Q: The target is a Verrucomicrobiota 3-hydroxyacyl-[acyl-carrier-protein] dehydratase: MGEPGPARAAPVREATERVFSRDQIEKLLPQKPPFLFLDEAVVEARRVRASYLLRGAEDFFRGHFPGNPTTPAAIVFEALGQAGCLWLRAAGTKETPGEILFAASDGARFFRKTGPGDRLELEMLVTGTLGKVATFSGKVFVQGREVARVKRLTLITLERSPGTEEKS

The starting design is a 63-residue minibinder: DDYEVDAAAESQLLQAAMKAEGDEKKKKEVLEKIKAYGDSLDPKQKKYFLEVAEFIKRWLAKS

In silico complex, binder last:
């Protein structure tokens, strides 16, 4: 609880910047190994930054390509989307968490191959929110070089039904 | 090496595969979606998509 100086508003430390470990990310996101591509993240009011170390043992390297493992572009963009999901679960709406739909993308381009040993540095900027809809622009770097970007990724939080019937 | 990706569509396929774990009917539905999506792509995009498609198929086979 902050001092009276910040009226209803808490002290400056009540800003939405939060650091998330791998374990905390796993608890917040529905994606699980081998589909979880975030190792750590920092969530801010209008931004999320995250990273993922490509280890080389991941199943998506098998057969892609023999003797020259490279990361499929879809995996790189999934990681960006997962960073957006984390923002929604941690800094976005206060509504009961529901499923998150990756509703649309625009301008998603892949520039440079990545592979084992590379650390994906993911950045998503919140460009708009309206109700349960959030839009982001995103970029992915490896050692300071841009390897991919998305001009707009649209995520929608779906309403959770009473009595949640998620069947395995 | 610069190419465009429908990131939302491909993420939807990955998510559907994850949710199909233990459900043979959903697994079949995901495989049909993979084929339909892949068939909608031009040859260059399809070539790159097939790598993630194989990842998904391997997951479905062992889940």

How does it sit?

A: All structures and binding effects here come from computation, not measurement. Binder Y3 and V5 form a strand paired with the backbone of target F110 and A108. Helix 1 crosses target F77, E78 and F102, while helix 3 covers target F35 and H64.

Q: Gain, loss or no change from A17->F + E51->L?

A: A large predicted loss, with no reliable placement. Binder A17 only grazes target F35, while E51 hydrogen-bonds to target H64. Leucine cannot make that bond, though phenylalanine's bulk may also matter.

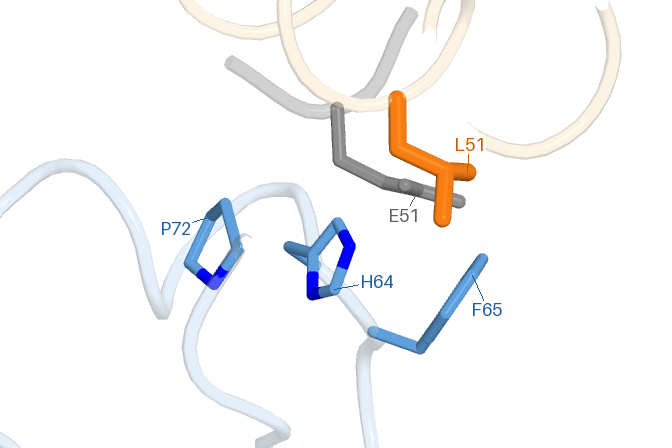
E51->L beside target H64, F65 and P72, with the old side chain gray, the new orange and target residues blue. Dashes in these pictures mark polar contacts in a single prediction; the description keeps to bonds found in a majority of the models.

Q: Tell me whether E4->L + E10->D gains or loses affinity.

A: It loses much of its predicted affinity. Binder E4 skims target R109, and E10 rests against target A74. Aspartate may fall short there, but the mutant's position is too uncertain to tell.

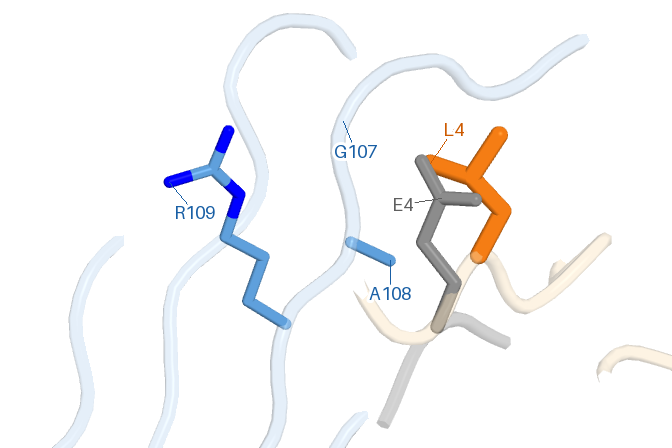
E4->L beside target G107, A108 and R109.

Q: How does D2->V + W59->I + K62->V bind compared with the parent?

A: Far more weakly, as modelled, without a settled position. Valines cannot keep the salt bridges from binder D2 and K62 to target R109 and D59, respectively. Isoleucine also removes the ring lying against target P34 and F35.

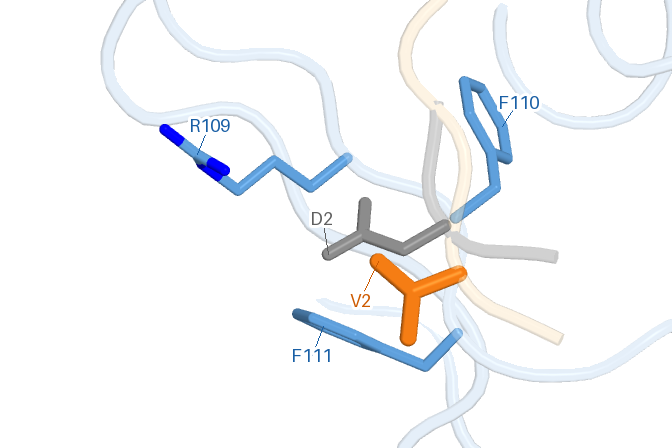
D2->V beside target R109, F110 and F111.

Q: Gain, loss or no change from D6->H + L14->M?

A: A large computed loss, with uncertain docking. Binder D6, just before helix 1, hydrogen-bonds to target S105, and L14 nestles against target F35, I75 and E78. Histidine and methionine may fit those spots poorly.

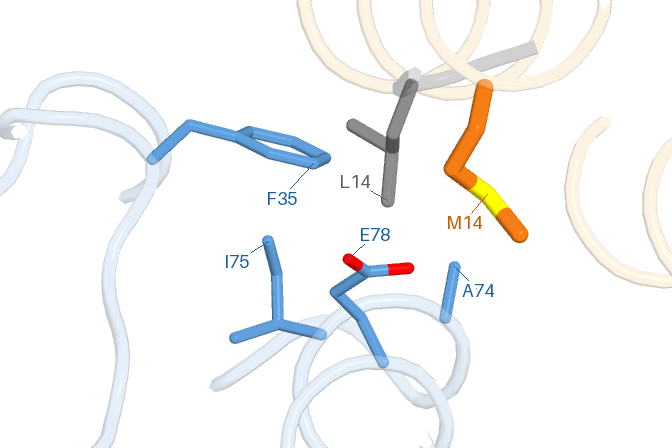
L14->M among target F35, A74, I75 and E78.

Q: Does E4->K + L14->R gain or lose affinity?

A: Predicted affinity falls sharply, and no dependable complex emerges. Lysine would bring positive charge near target R109, while arginine would push a long, charged chain into leucine's largely greasy site.

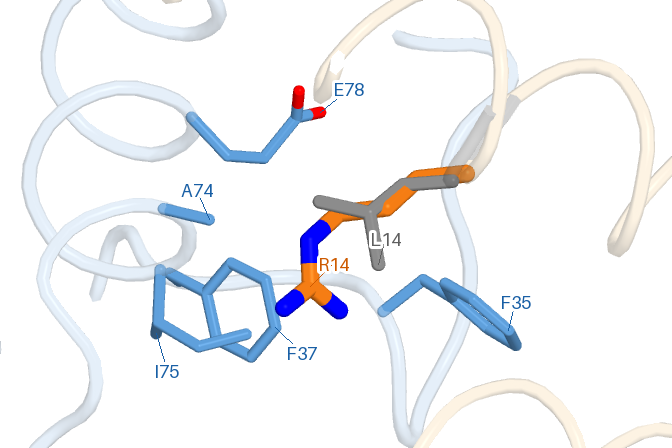
L14->R overlaid on the parent's pose, near target F35, I75 and E78.

Q: Describe how S11->G + E51->L + F55->I binds relative to the parent.

A: Much weaker binding is expected, with no clear placement. The binder gives up side chains that hydrogen-bond to target E78 and H64, plus a ring touching target F35, F60 and I75. Glycine may also loosen helix 1.

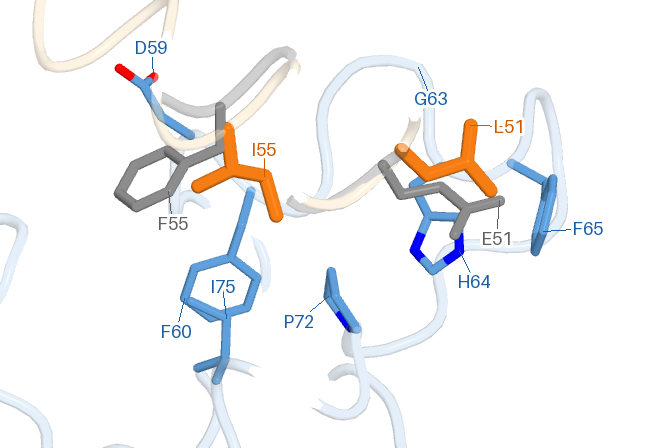
F55->I + E51->L overlaid on the parent's pose, near target F60, H64 and I75.

Q: Gain, loss or no change from M18->Q + R58->I?

A: A predicted gain, making this the parent. In helix 1, binder Q18 keeps methionine's contact with target F35 and adds a hydrogen bond to the target's K32 backbone. In helix 3, I58 gives up arginine's bonds to the target backbone but still touches target R62, now without like charges meeting. Either substitution could be responsible.

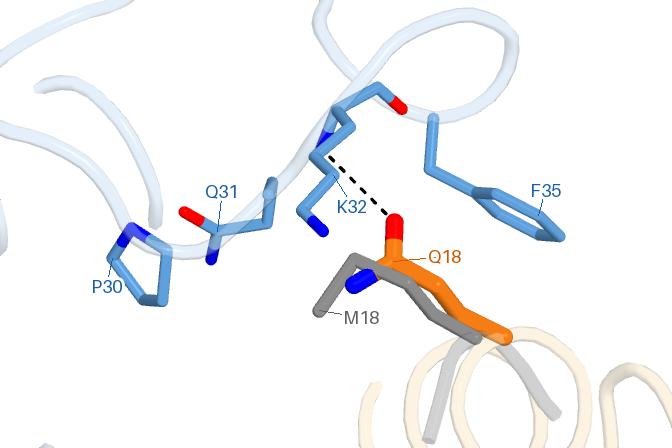
M18->Q beside target P30, Q31, K32 and F35.

Q: Tell me whether D2->E + E10->L gains or loses affinity.

A: It is predicted to lose heavily. Glutamate retains the charge that pairs binder D2 with target R109, so suspicion falls on leucine replacing an acid beside target A74. Without a trustworthy complex, that remains a guess.

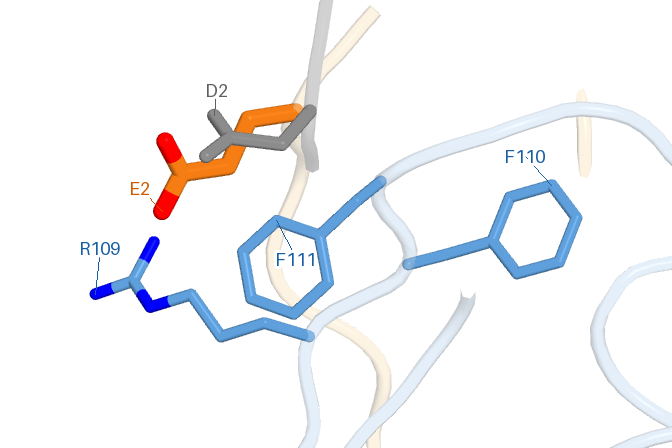
D2->E beside target R109, F110 and F111.

Q: How does E10->L + Q12->I + V52->I compare with the parent?

A: Modelled binding is far weaker, and its geometry unresolved. Isoleucine cannot reproduce binder Q12's hydrogen bond to the target's F102 backbone. Binder E10 and V52 both touch target A74, where altered shapes might cause crowding.

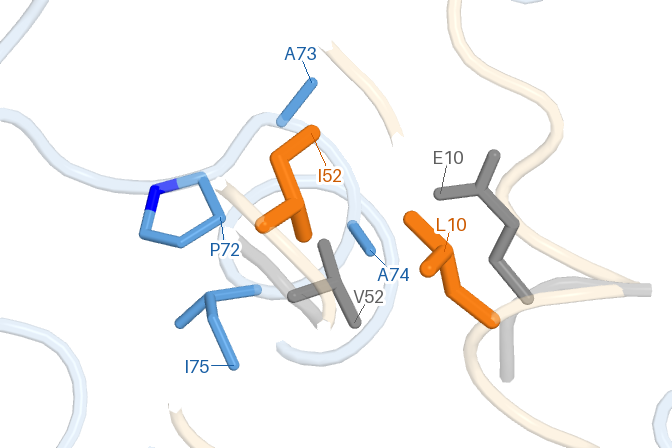
V52->I + E10->L overlaid on the parent's pose, near target P72, A74 and I75.

Q: Gain, loss or no change from L14->A + I58->R?

A: A large predicted loss, without convincing docking. Alanine probably leaves a gap where leucine meets target A74, I75 and E78, and arginine would return positive charge beside target R62.

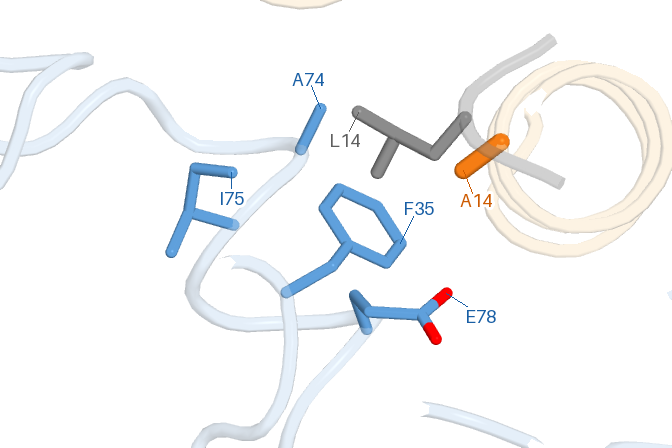
L14->A among target F35, A74, I75 and E78.

Q: Does D2->E + Y3->V + W59->F gain or lose affinity?

A: It gains predicted affinity and becomes the parent. Binder E2 keeps the salt bridge to target R109, strand-friendly V3 keeps the backbone bond to target F110, and F59 still covers target P34 and F35. Elsewhere, binder A8 reaches target F102, Y48 meets target F110, and E51 pairs with target K113, although I58 slips from target R62. Smaller side chains may let the binder settle better, but no substitution is isolated.

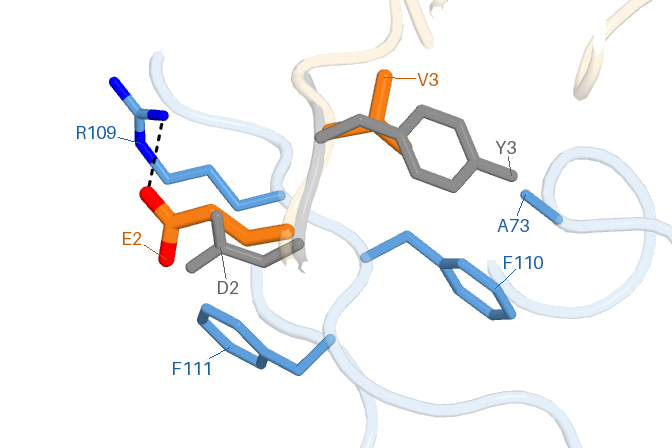
Y3->V + D2->E beside target A73, R109, F110 and F111.

Q: Describe how Q18->Y + Y48->H + V52->L binds relative to this parent.

A: Far more weakly, by prediction. Tyrosine keeps target F35 but loses the bond to target K32. In helix 3, histidine lets go of target F110 and K113, while leucine retains target A74 but not I75. Binder V3 also loses its backbone bond, suggesting a loosened strand.

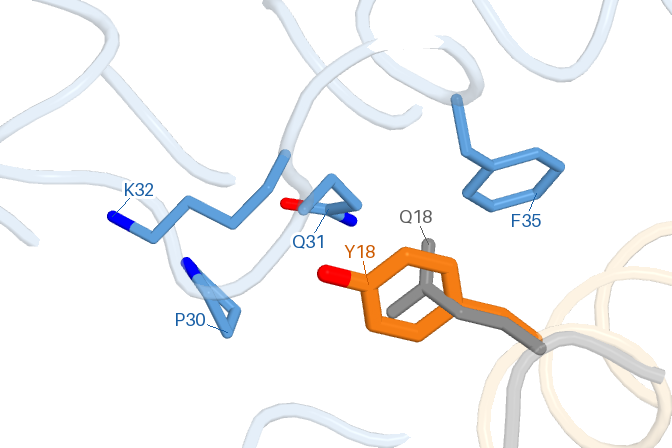
Q18->Y beside target P30, Q31, K32 and F35.

Q: Gain, loss or no change from V5->M + Q18->Y + I58->R?

A: A large computed loss. Methionine adds contact with target A73, and arginine bonds to the target's R62 backbone. However, tyrosine again drops the bond to target K32, and binder E4 approaches the like-charged target D106. These costs may outweigh the additions.

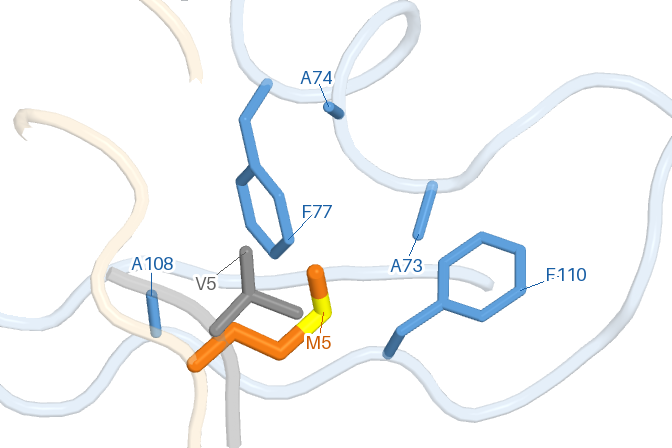
V5->M beside target A73, F77 and A108.

Q: Tell me whether D1->R + A7->Y + Q18->Y gains or loses affinity.

A: Expected affinity drops steeply, leaving no credible placement. Binder D1 hardly engages the target, but A7 sits against target F77, where tyrosine may not fit. The glutamine that bonds to target K32 is also gone.

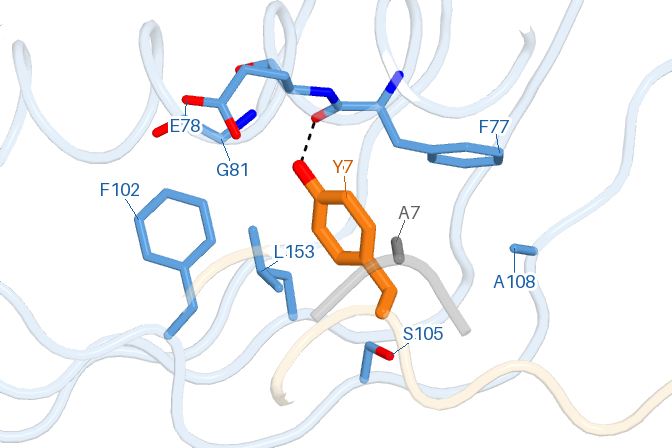
A7->Y among target F77, E78, F102 and S105.

Q: How does A7->S + S11->P + E54->V bind compared with the parent?

A: Much more weakly in the prediction, with its position undetermined. Proline removes binder S11's hydroxyl, which bonds to target E78, and probably distorts helix 1. Serine adds polarity beside target F77, while binder E54 has only a glancing contact with target G63 to lose.

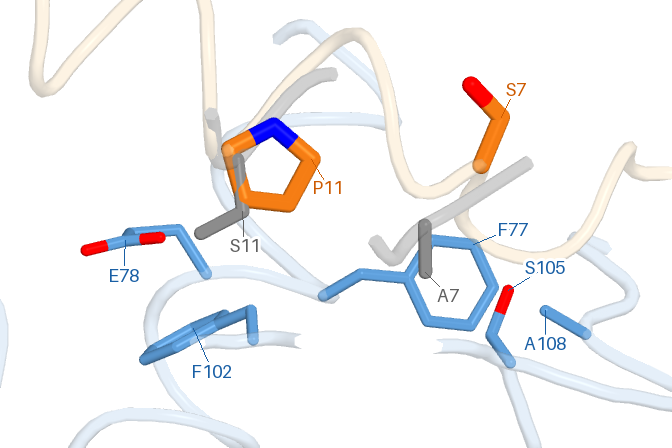
S11->P + A7->S overlaid on the parent's pose, near target F77, E78 and F102.

Q: Gain, loss or no change from V5->M + Y48->H?

A: A predicted loss. Methionine keeps the backbone bond to target A108 but leaves target F77, and histidine finds no lasting partner. Binder V3's backbone bond and E51's salt bridge disappear too. That backbone bond breaks in both H48 mutants, hinting that Y48 supports the strand.

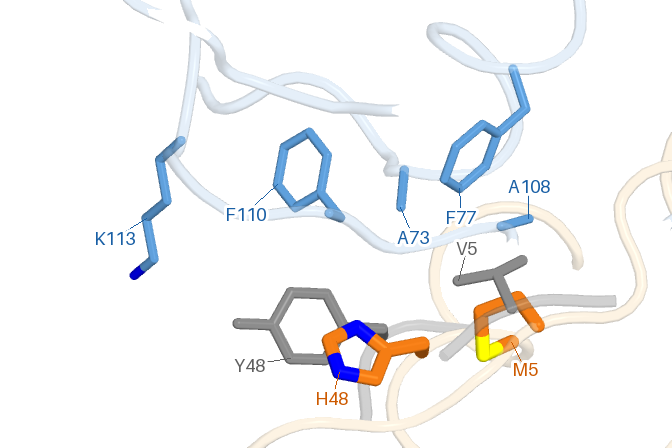
V5->M + Y48->H near target F77, A108, F110 and K113.

Q: Which design is best overall?

A: The one carrying D2->E + Y3->V + M18->Q + R58->I + W59->F, predicted to bind far better than the start: DEVEVDAAAESQLLQAAQKAEGDEKKKKEVLEKIKAYGDSLDPKQKKYFLEVAEFIKIFLAKS

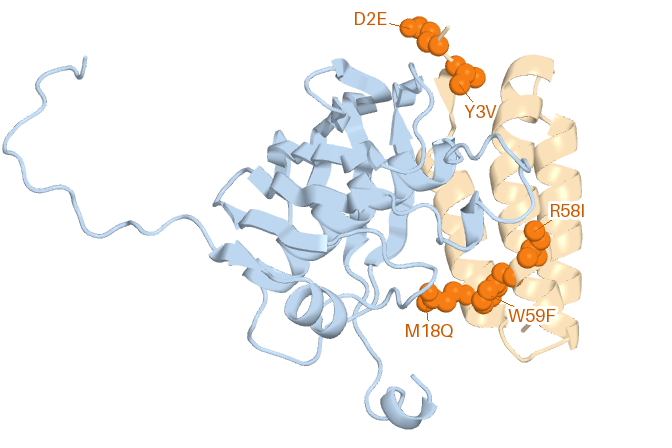
The final complex, with the target pale blue, the binder pale orange and side chains differing from the start as orange spheres.

Q: What does this target want from a binder?

A: The predictions favor a strand with valines at binder positions 3 and 5, paired with target F110 and A108, and an acid at 2 facing target R109. In helix 1, they favor small A7, hydrophobic L14, and hydrogen bonds from S11, Q12 and Q18. In helix 3, they favor aromatic Y48, F55 and F59, compact V52, acidic E51 near target K113, and uncharged I58.

Because the substitutions come in groups, these preferences are inferences. They argue against bulk at binder position 7, proline or glycine at 11, replacing L14 or E10, tyrosine at 18, histidine at 48, and anything that loosens the strand pairing.